# Reading an antibody interface on a bacterial thioredoxin family protein

The target was a bacterial thioredoxin family protein, possibly one domain of it. Its site comprised a helix, the following loop and a nearby strand.

Target sequence: MSSTWSCEAESAVKIQILGTGCAKCQKLAQVAEQAAGELGLAYEMEKVTDPMRMAQMGVMRTPALAVDGVVKLSGRVPEAAELKLLLGAPR

Starting antibody Fv: VH: EVQLVQSGAEVKKPGESLKISCKGSGYTFTNQYIGWVRQMPGKGLEWMGDILINISDSYYSEKFKVQVTISADKSISTAYLQWSSLKASDTAMYYCARHKGPRIFAFAYWGQGTLVTVSS VL: DIVMTQTPLSLSVTPGQPASISCRSSQSLVEYLDKILLHWYLQKPGQSPQLLIYEVSNRFEGVPDRFSGSGSGTDFTLKISRVEAEDVGVYYCMQQDEESSTFGQGTKVEIK

Co-folded model of the target and the binder:
Amino acid sequence: MSSTWSCEAESAVKIQILGTGCAKCQKLAQVAEQAAGELGLAYEMEKVTDPMRMAQMGVMRTPALAVDGVVKLSGRVPEAAELKLLLGAPR
Amino acid sequence: EVQLVQSGAEVKKPGESLKISCKGSGYTFTNQYIGWVRQMPGKGLEWMGDILINISDSYYSEKFKVQVTISADKSISTAYLQWSSLKASDTAMYYCARHKGPRIFAFAYWGQGTLVTVSS
Amino acid sequence: DIVMTQTPLSLSVTPGQPASISCRSSQSLVEYLDKILLHWYLQKPGQSPQLLIYEVSNRFEGVPDRFSGSGSGTDFTLKISRVEAEDVGVYYCMQQDEESSTFGQGTKVEIK
Repeated sequence: MSSTWSCEAESAVKIQILGTGCAKCQKLAQVAEQAAGELGLAYEMEKVTDPMRMAQMGVMRTPALAVDGVVKLSGRVPEAAELKLLLGAPR
Repeated sequence: EVQLVQSGAEVKKPGESLKISCKGSGYTFTNQYIGWVRQMPGKGLEWMGDILINISDSYYSEKFKVQVTISADKSISTAYLQWSSLKASDTAMYYCARHKGPRIFAFAYWGQGTLVTVSS
Repeated sequence: DIVMTQTPLSLSVTPGQPASISCRSSQSLVEYLDKILLHWYLQKPGQSPQLLIYEVSNRFEGVPDRFSGSGSGTDFTLKISRVEAEDVGVYYCMQQDEESSTFGQGTKVEIK
């Protein structure tokens, strides 16, 4: 069922903030850190600023947030409560 | 083969609600934008808004933001356009459209249109 | 909101002759994700719109090479090198940005 290798492999969630570093992008990163902290998640945060990578991930509107390469929201900055639901949902 | 199939024509009275649908098939992307475009009789195309189906995030034209609701059911690859209270001025053809792929956001695939007629 | 203005609004063309349609934006279209998201659509009589040109100058699949697009800044052009009967319809430019998408008002092309 479970093993130490399986648990270790799934220990951290990659949270990706897609955008050019604008004010909304910075705010989304702050709310994501708050939400992840309140959930007690082990996470890594990557800021994706390369336009080609954003387009390849299917993002037209920034800022966007992805979890392990899967886009969860785009073009807005939610409240921390909503983001906790997104980060806590099954992947 | 990508297909967008829309629900059938509607004849309604002012004040009634309405929900029309756009079902996609034949292509699988995790991030699918479905847009809604209005064409009033004898007029040009107007973008109403779009939705990123897999996360149900809707984006609206300011003109239409309070007039309609755009939603989706990703389990059946379907987007919806909904009015809570129709007006005669909502009489129009409504198209749905989908972008080509992950790096091309132009609306490449179009539904057949749904004619909505609102009259007393 | 960016306003897209097309000229002419109507065009009557002798078969085999060239046609040119202009689309002007109310403000300079800047690159988004290293692309200018300016597209051209054709709506043939009684049909849904179809994509012709995306990102200024790229022909969509199956579009004949007699169609070409160009432009930058505020000025964009669709050219048809030799108009054929099947090219009849209304041509629209459209821009996309992060906030909205905007169509031009359309150019009706007819054969005379």

Every structure here was predicted, and every verdict on binding was computed from those structures rather than measured. Binder residues carry H: for the heavy chain or L: for the light, and target residues have no prefix. Numbering is sequential along each chain.

At the start, CDR-H3 and CDR-L1 lay against the helix, Pro51 to Met57. Aromatic side chains surrounded Met60 and Arg61 in the loop, while CDR-H2 covered the strand, Val71 to Ser74, and reached Arg76.

## H:p.Tyr33Lys and H:p.Arg103His

H:Tyr33 rested against Met60 and hydrogen-bonded to its backbone, while H:Arg103 lay along Met52, Ala55 and Gln56. The double variant ranked far worse than the start. It could not be placed reliably on the target, so its contacts were unknown. Losing the ring against Met60 may have mattered, although either mutation could have contributed.

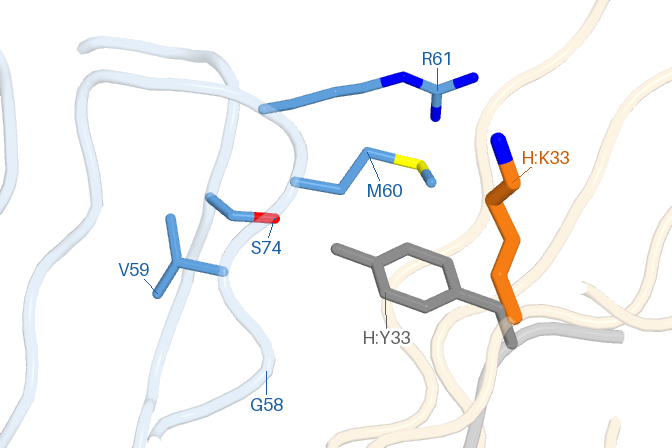
H:p.Tyr33Lys near Met60 and Arg61, with the old side chain gray, the new one orange and target residues blue. These views use one predicted model apiece and draw its polar contacts as dashes; some don't hold up in repeat predictions, and the text doesn't count them.

## H:p.Ile55Leu and L:p.Leu33Ile

H:Ile55 covered Val71, Lys72 and Leu73, and L:Leu33 touched Pro51, Met54 and Ala55. The predicted effect of swapping these isomers was negative, and no dependable pose emerged. Altered branching may have spoiled the fit at either patch.

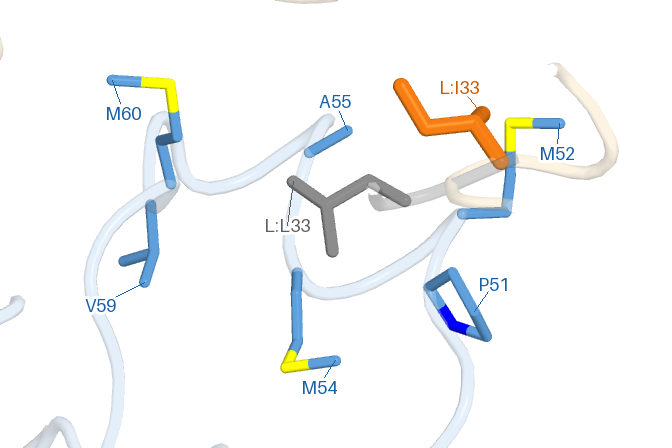
L:p.Leu33Ile beside Pro51, Met54 and Ala55.

## H:p.Tyr33His

This mutation changed only the tyrosine that held Met60 by side chain and backbone. By the model, the variant was far less likely to bind than the start. Its placement was uncertain, but a smaller, more polar ring probably could not supply both the packing and the reach of tyrosine's hydroxyl.

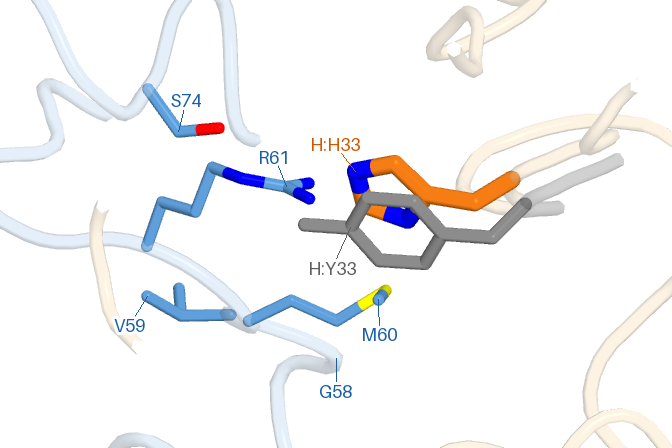
H:p.Tyr33His with the loop from Gly58 to Arg61.

## H:p.Asp57Glu

H:Asp57, in CDR-H2, formed a salt bridge with Arg76. Glutamate ranked far better, and this variant became the current lead. It kept the bridge and also lay against the arginine, suggesting that the extra methylene allowed a more comfortable geometry.

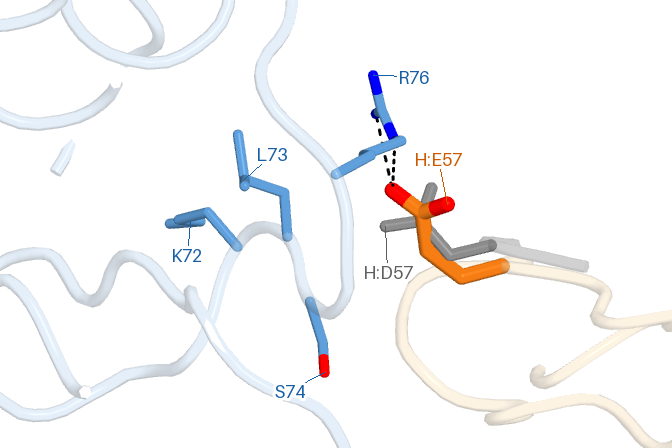
H:p.Asp57Glu near Ser74 and Arg76.

## H:p.Leu52Trp and H:p.Arg103Val

In the current lead, H:Leu52 only grazed Ser74, and H:Arg103 touched Met52 and Ala55. Together the mutations were expected to help, and both were carried forward.

H:Trp52 spread across Gly58, Val59, Val71 and Ser74, while H:Val103 met Met52, Ala55 and Gln56. H:Asn31 lost its hydrogen bond to the Met57 backbone. The broad indole plausibly filled space between loop and strand, though this variant could not separate its share from valine's.

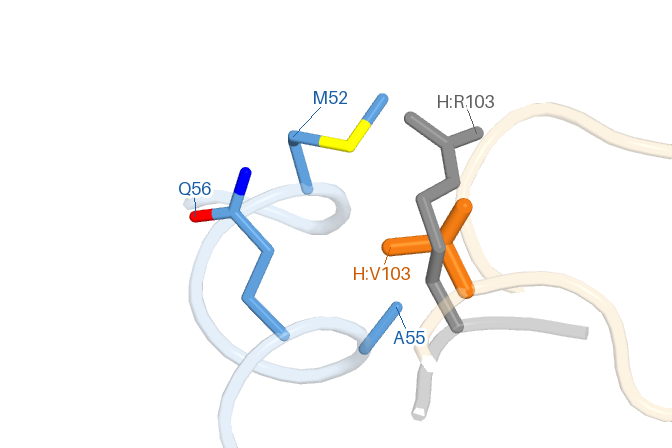
H:p.Arg103Val beside Met52, Ala55 and Gln56.

## H:p.Trp52Tyr

Tyrosine replaced the indole spanning Gly58, Val59, Val71 and Ser74. The variant ranked worse than the current lead. H:Tyr52 hydrogen-bonded to the Met57 backbone but packed only against Val71, and contacts shifted elsewhere in both chains. Broad coverage seemed more valuable here than an added polar contact.

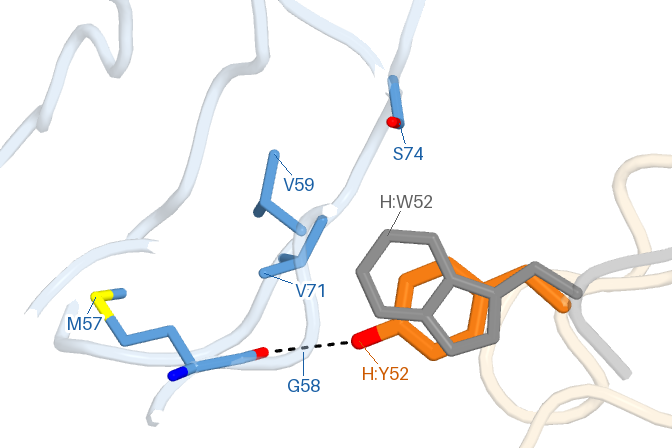
H:p.Trp52Tyr among Met57, Gly58, Val59, Val71 and Ser74.

## H:p.Asn31Leu

H:Asn31, in CDR-H1, sat against Gly58. Leucine left the ranking essentially unchanged and was not kept. It touched Met57 instead, apparently trading one peripheral contact for another of similar worth.

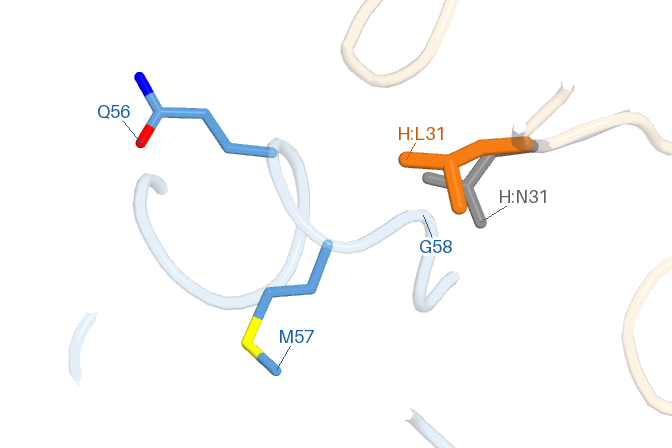
H:p.Asn31Leu next to Gln56, Met57 and Gly58.

## L:p.Leu33Tyr and L:p.Glu98Gln

L:Leu33 contacted Pro51, Met54 and Ala55. L:Glu98, in CDR-L3, hydrogen-bonded to Arg61 through its own backbone, and to both the side chain and backbone of Thr62. The model made this variant more likely to bind, and it became the current lead.

L:Tyr33 covered Pro51, Met52 and Ala55, while L:Gln98 preserved the hydrogen bonds and packed against Arg61 rather than Thr62. Nearby, L:Tyr32 gained contact with Pro51, and L:Gln96 with Met60. The light chain may have seated more snugly, but neither mutation could be credited alone.

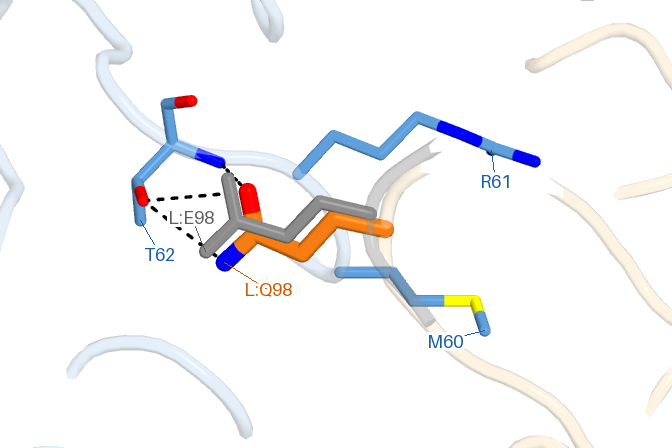
L:p.Glu98Gln alongside Met60, Arg61 and Thr62.

## H:p.Glu57Ala

This mutation removed the glutamate that lay against Arg76 and paired with its charge. The predicted effect was about neutral, and the current lead kept glutamate.

H:Ala57 made no persistent target contact, so the salt bridge looked dispensable in this background. Glutamate's earlier gain may have come from removing an awkward aspartate, or later mutations may have reduced its importance. The contacts did not settle this.

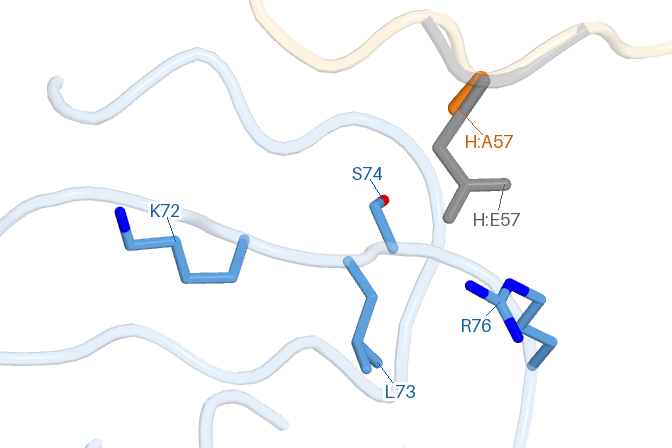
H:p.Glu57Ala with Lys72, Leu73, Ser74 and Arg76.

## L:p.Gln98Tyr

L:Gln98 held Arg61 and Thr62 through hydrogen bonds and also leaned on Arg61. Tyrosine was expected to hurt. Its ring merely rested on Thr62, and the contacts of L:Tyr32 with Pro51 and L:Gln96 with Met60 disappeared. The bulkier residue probably could not reproduce glutamine's polar fit to the loop.

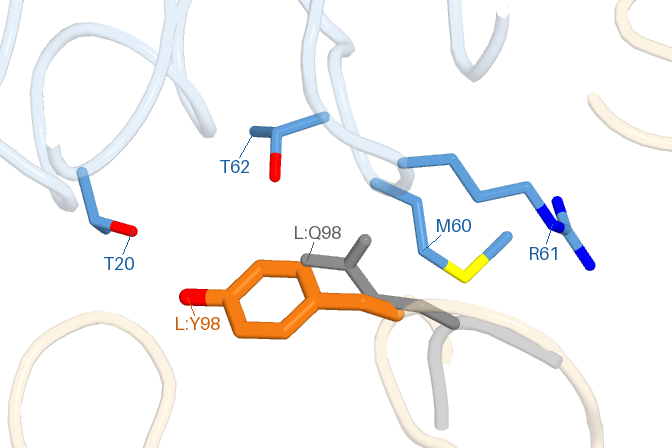
L:p.Gln98Tyr near Thr20, Met60, Arg61 and Thr62.

## H:p.Val103Leu and L:p.Tyr32Glu

H:Val103 touched Ala55 and Gln56, while L:Tyr32 lay on Pro51 and Ala55 and hydrogen-bonded to the Val59 backbone. The pair ranked worse than the current lead.

H:Leu103 additionally reached Met52, and L:Tyr33 shifted toward Met60, but L:Glu32 had no lasting hold on the target. Losing the tyrosine was a plausible cause, though it was not isolated.

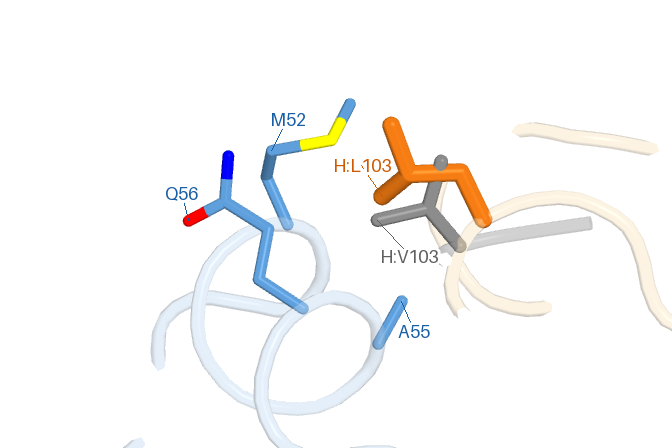
H:p.Val103Leu by Met52, Ala55 and Gln56.

## H:p.Asp50Gln and H:p.Val103Met

H:Asp50 formed a salt bridge with Arg61, and H:Val103 sat on Ala55 and Gln56. With both replaced, binding was less likely by the model.

H:Met103 extended to Met52, but neutral H:Gln50 only brushed Met60 and Arg61, and L:Gln98 lost part of its grip on the loop. The missing charge pair may have outweighed any added helix contact.

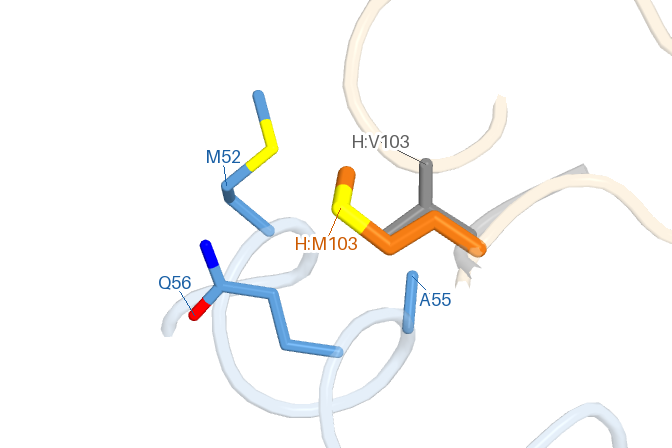
H:p.Val103Met with Met52, Ala55 and Gln56.

## H:p.Phe105Pro and L:p.Tyr33Val

H:Phe105, in CDR-H3, contacted Ala55, Gly58 and Met60, and L:Tyr33 covered Pro51, Met52 and Ala55. The variant ranked about level with the current lead, which was retained.

H:Pro105 kept only Met60 and L:Val33 only Met52. H:Trp52 gained Met57, but other light-chain contacts fell away. The contacts did not explain why losing both rings was tolerated.

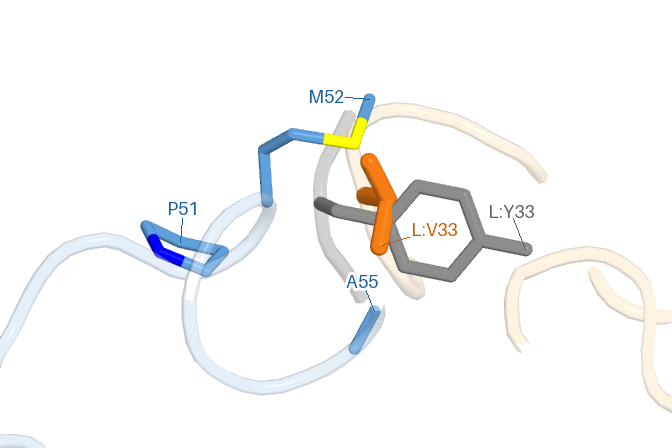
L:p.Tyr33Val beside Pro51, Met52 and Ala55.

## H:p.Asp50Gln and H:p.Phe105Val

These mutations replaced the aspartate paired with Arg61 and the ring touching Ala55, Gly58 and Met60. Their predicted effect was strongly negative.

H:Gln50 scarcely reached Met60, which was also the only residue H:Val105 touched. Both variants containing H:Gln50 had lost the salt bridge and fallen in rank, which implicated that position, although each carried a second mutation.

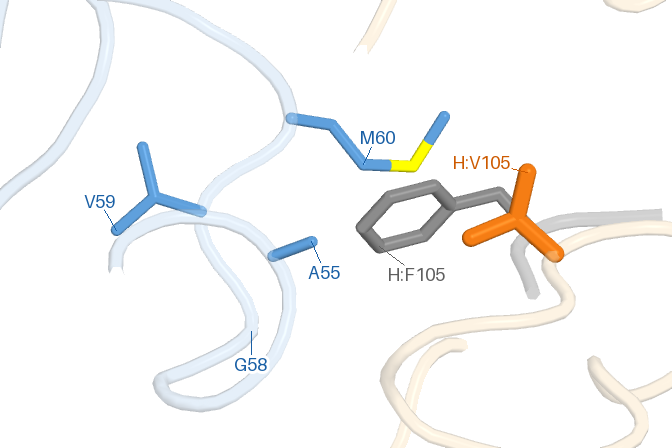
H:p.Phe105Val near Ala55, Gly58, Val59 and Met60.

## L:p.Glu31Asp and L:p.Tyr32Glu

L:Glu31 had no consistent target contact, whereas L:Tyr32 engaged Pro51, Ala55 and the Val59 backbone. The combination was expected to hurt.

L:Asp31 likewise stayed off the target, L:Glu32 only skimmed Pro51 and Thr62, and the heavy chain lost some strand contacts. As in the other L:Glu32 variant, a carboxylate seemed a poor substitute for a ring on this nonpolar patch.

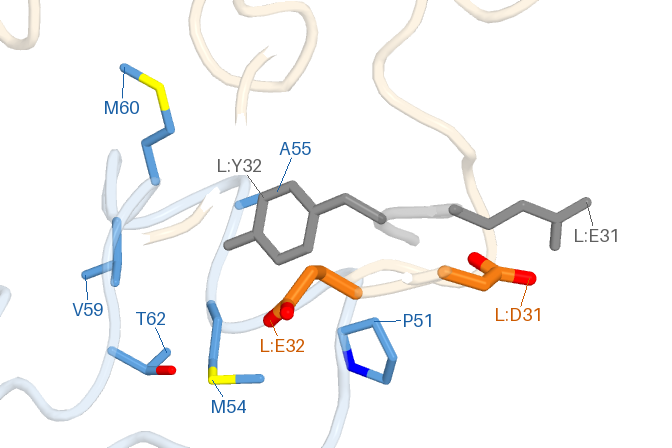
L:p.Tyr32Glu and L:p.Glu31Asp with Pro51, Ala55, Val59 and Thr62.

## The resulting design

The best design carried H:p.Leu52Trp, H:p.Asp57Glu, H:p.Arg103Val, L:p.Leu33Tyr and L:p.Glu98Gln. It ranked far better than the start, and its interface was predicted with confidence.

Final sequence: VH: EVQLVQSGAEVKKPGESLKISCKGSGYTFTNQYIGWVRQMPGKGLEWMGDIWINISESYYSEKFKVQVTISADKSISTAYLQWSSLKASDTAMYYCARHKGPVIFAFAYWGQGTLVTVSS VL: DIVMTQTPLSLSVTPGQPASISCRSSQSLVEYYDKILLHWYLQKPGQSPQLLIYEVSNRFEGVPDRFSGSGSGTDFTLKISRVEAEDVGVYYCMQQDQESSTFGQGTKVEIK

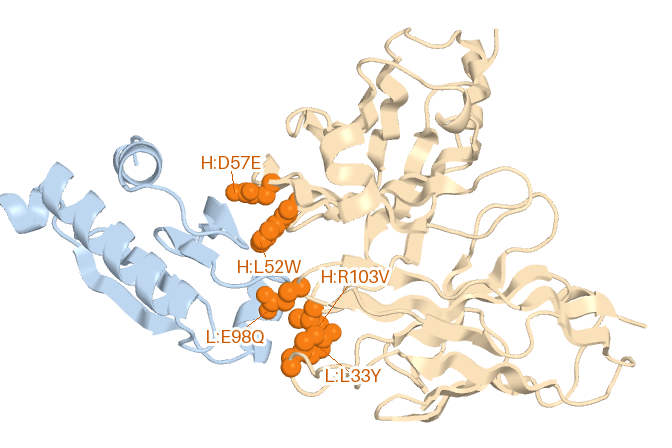
The whole final complex, with the target pale blue, the binder pale orange and side chains that differ from the start as orange spheres.

## What this target wants from a binder

At the loop, the predictions favored aromatic packing combined with well-placed polar groups: tyrosine at H:33 for Met60, aspartate at H:50 opposite Arg61, and glutamine at L:98 for Arg61 and Thr62. They preferred a broad tryptophan at H:52 between loop and strand, and tyrosine at L:32 against the helix. Support for H:50 and L:32 came only from paired mutations, as did that for isoleucine at H:55 on the strand and valine at H:103 on the helix.

Other positions looked more permissive. H:31 accepted leucine, H:57 accepted alanine once the interface had developed, and H:105 and L:33 tolerated proline and valine together.

The predictions argued most directly against histidine at H:33, tyrosine at H:52 or L:98, and aspartate at H:57. More tentatively, they discouraged neutralizing H:50 or putting an acid at L:32.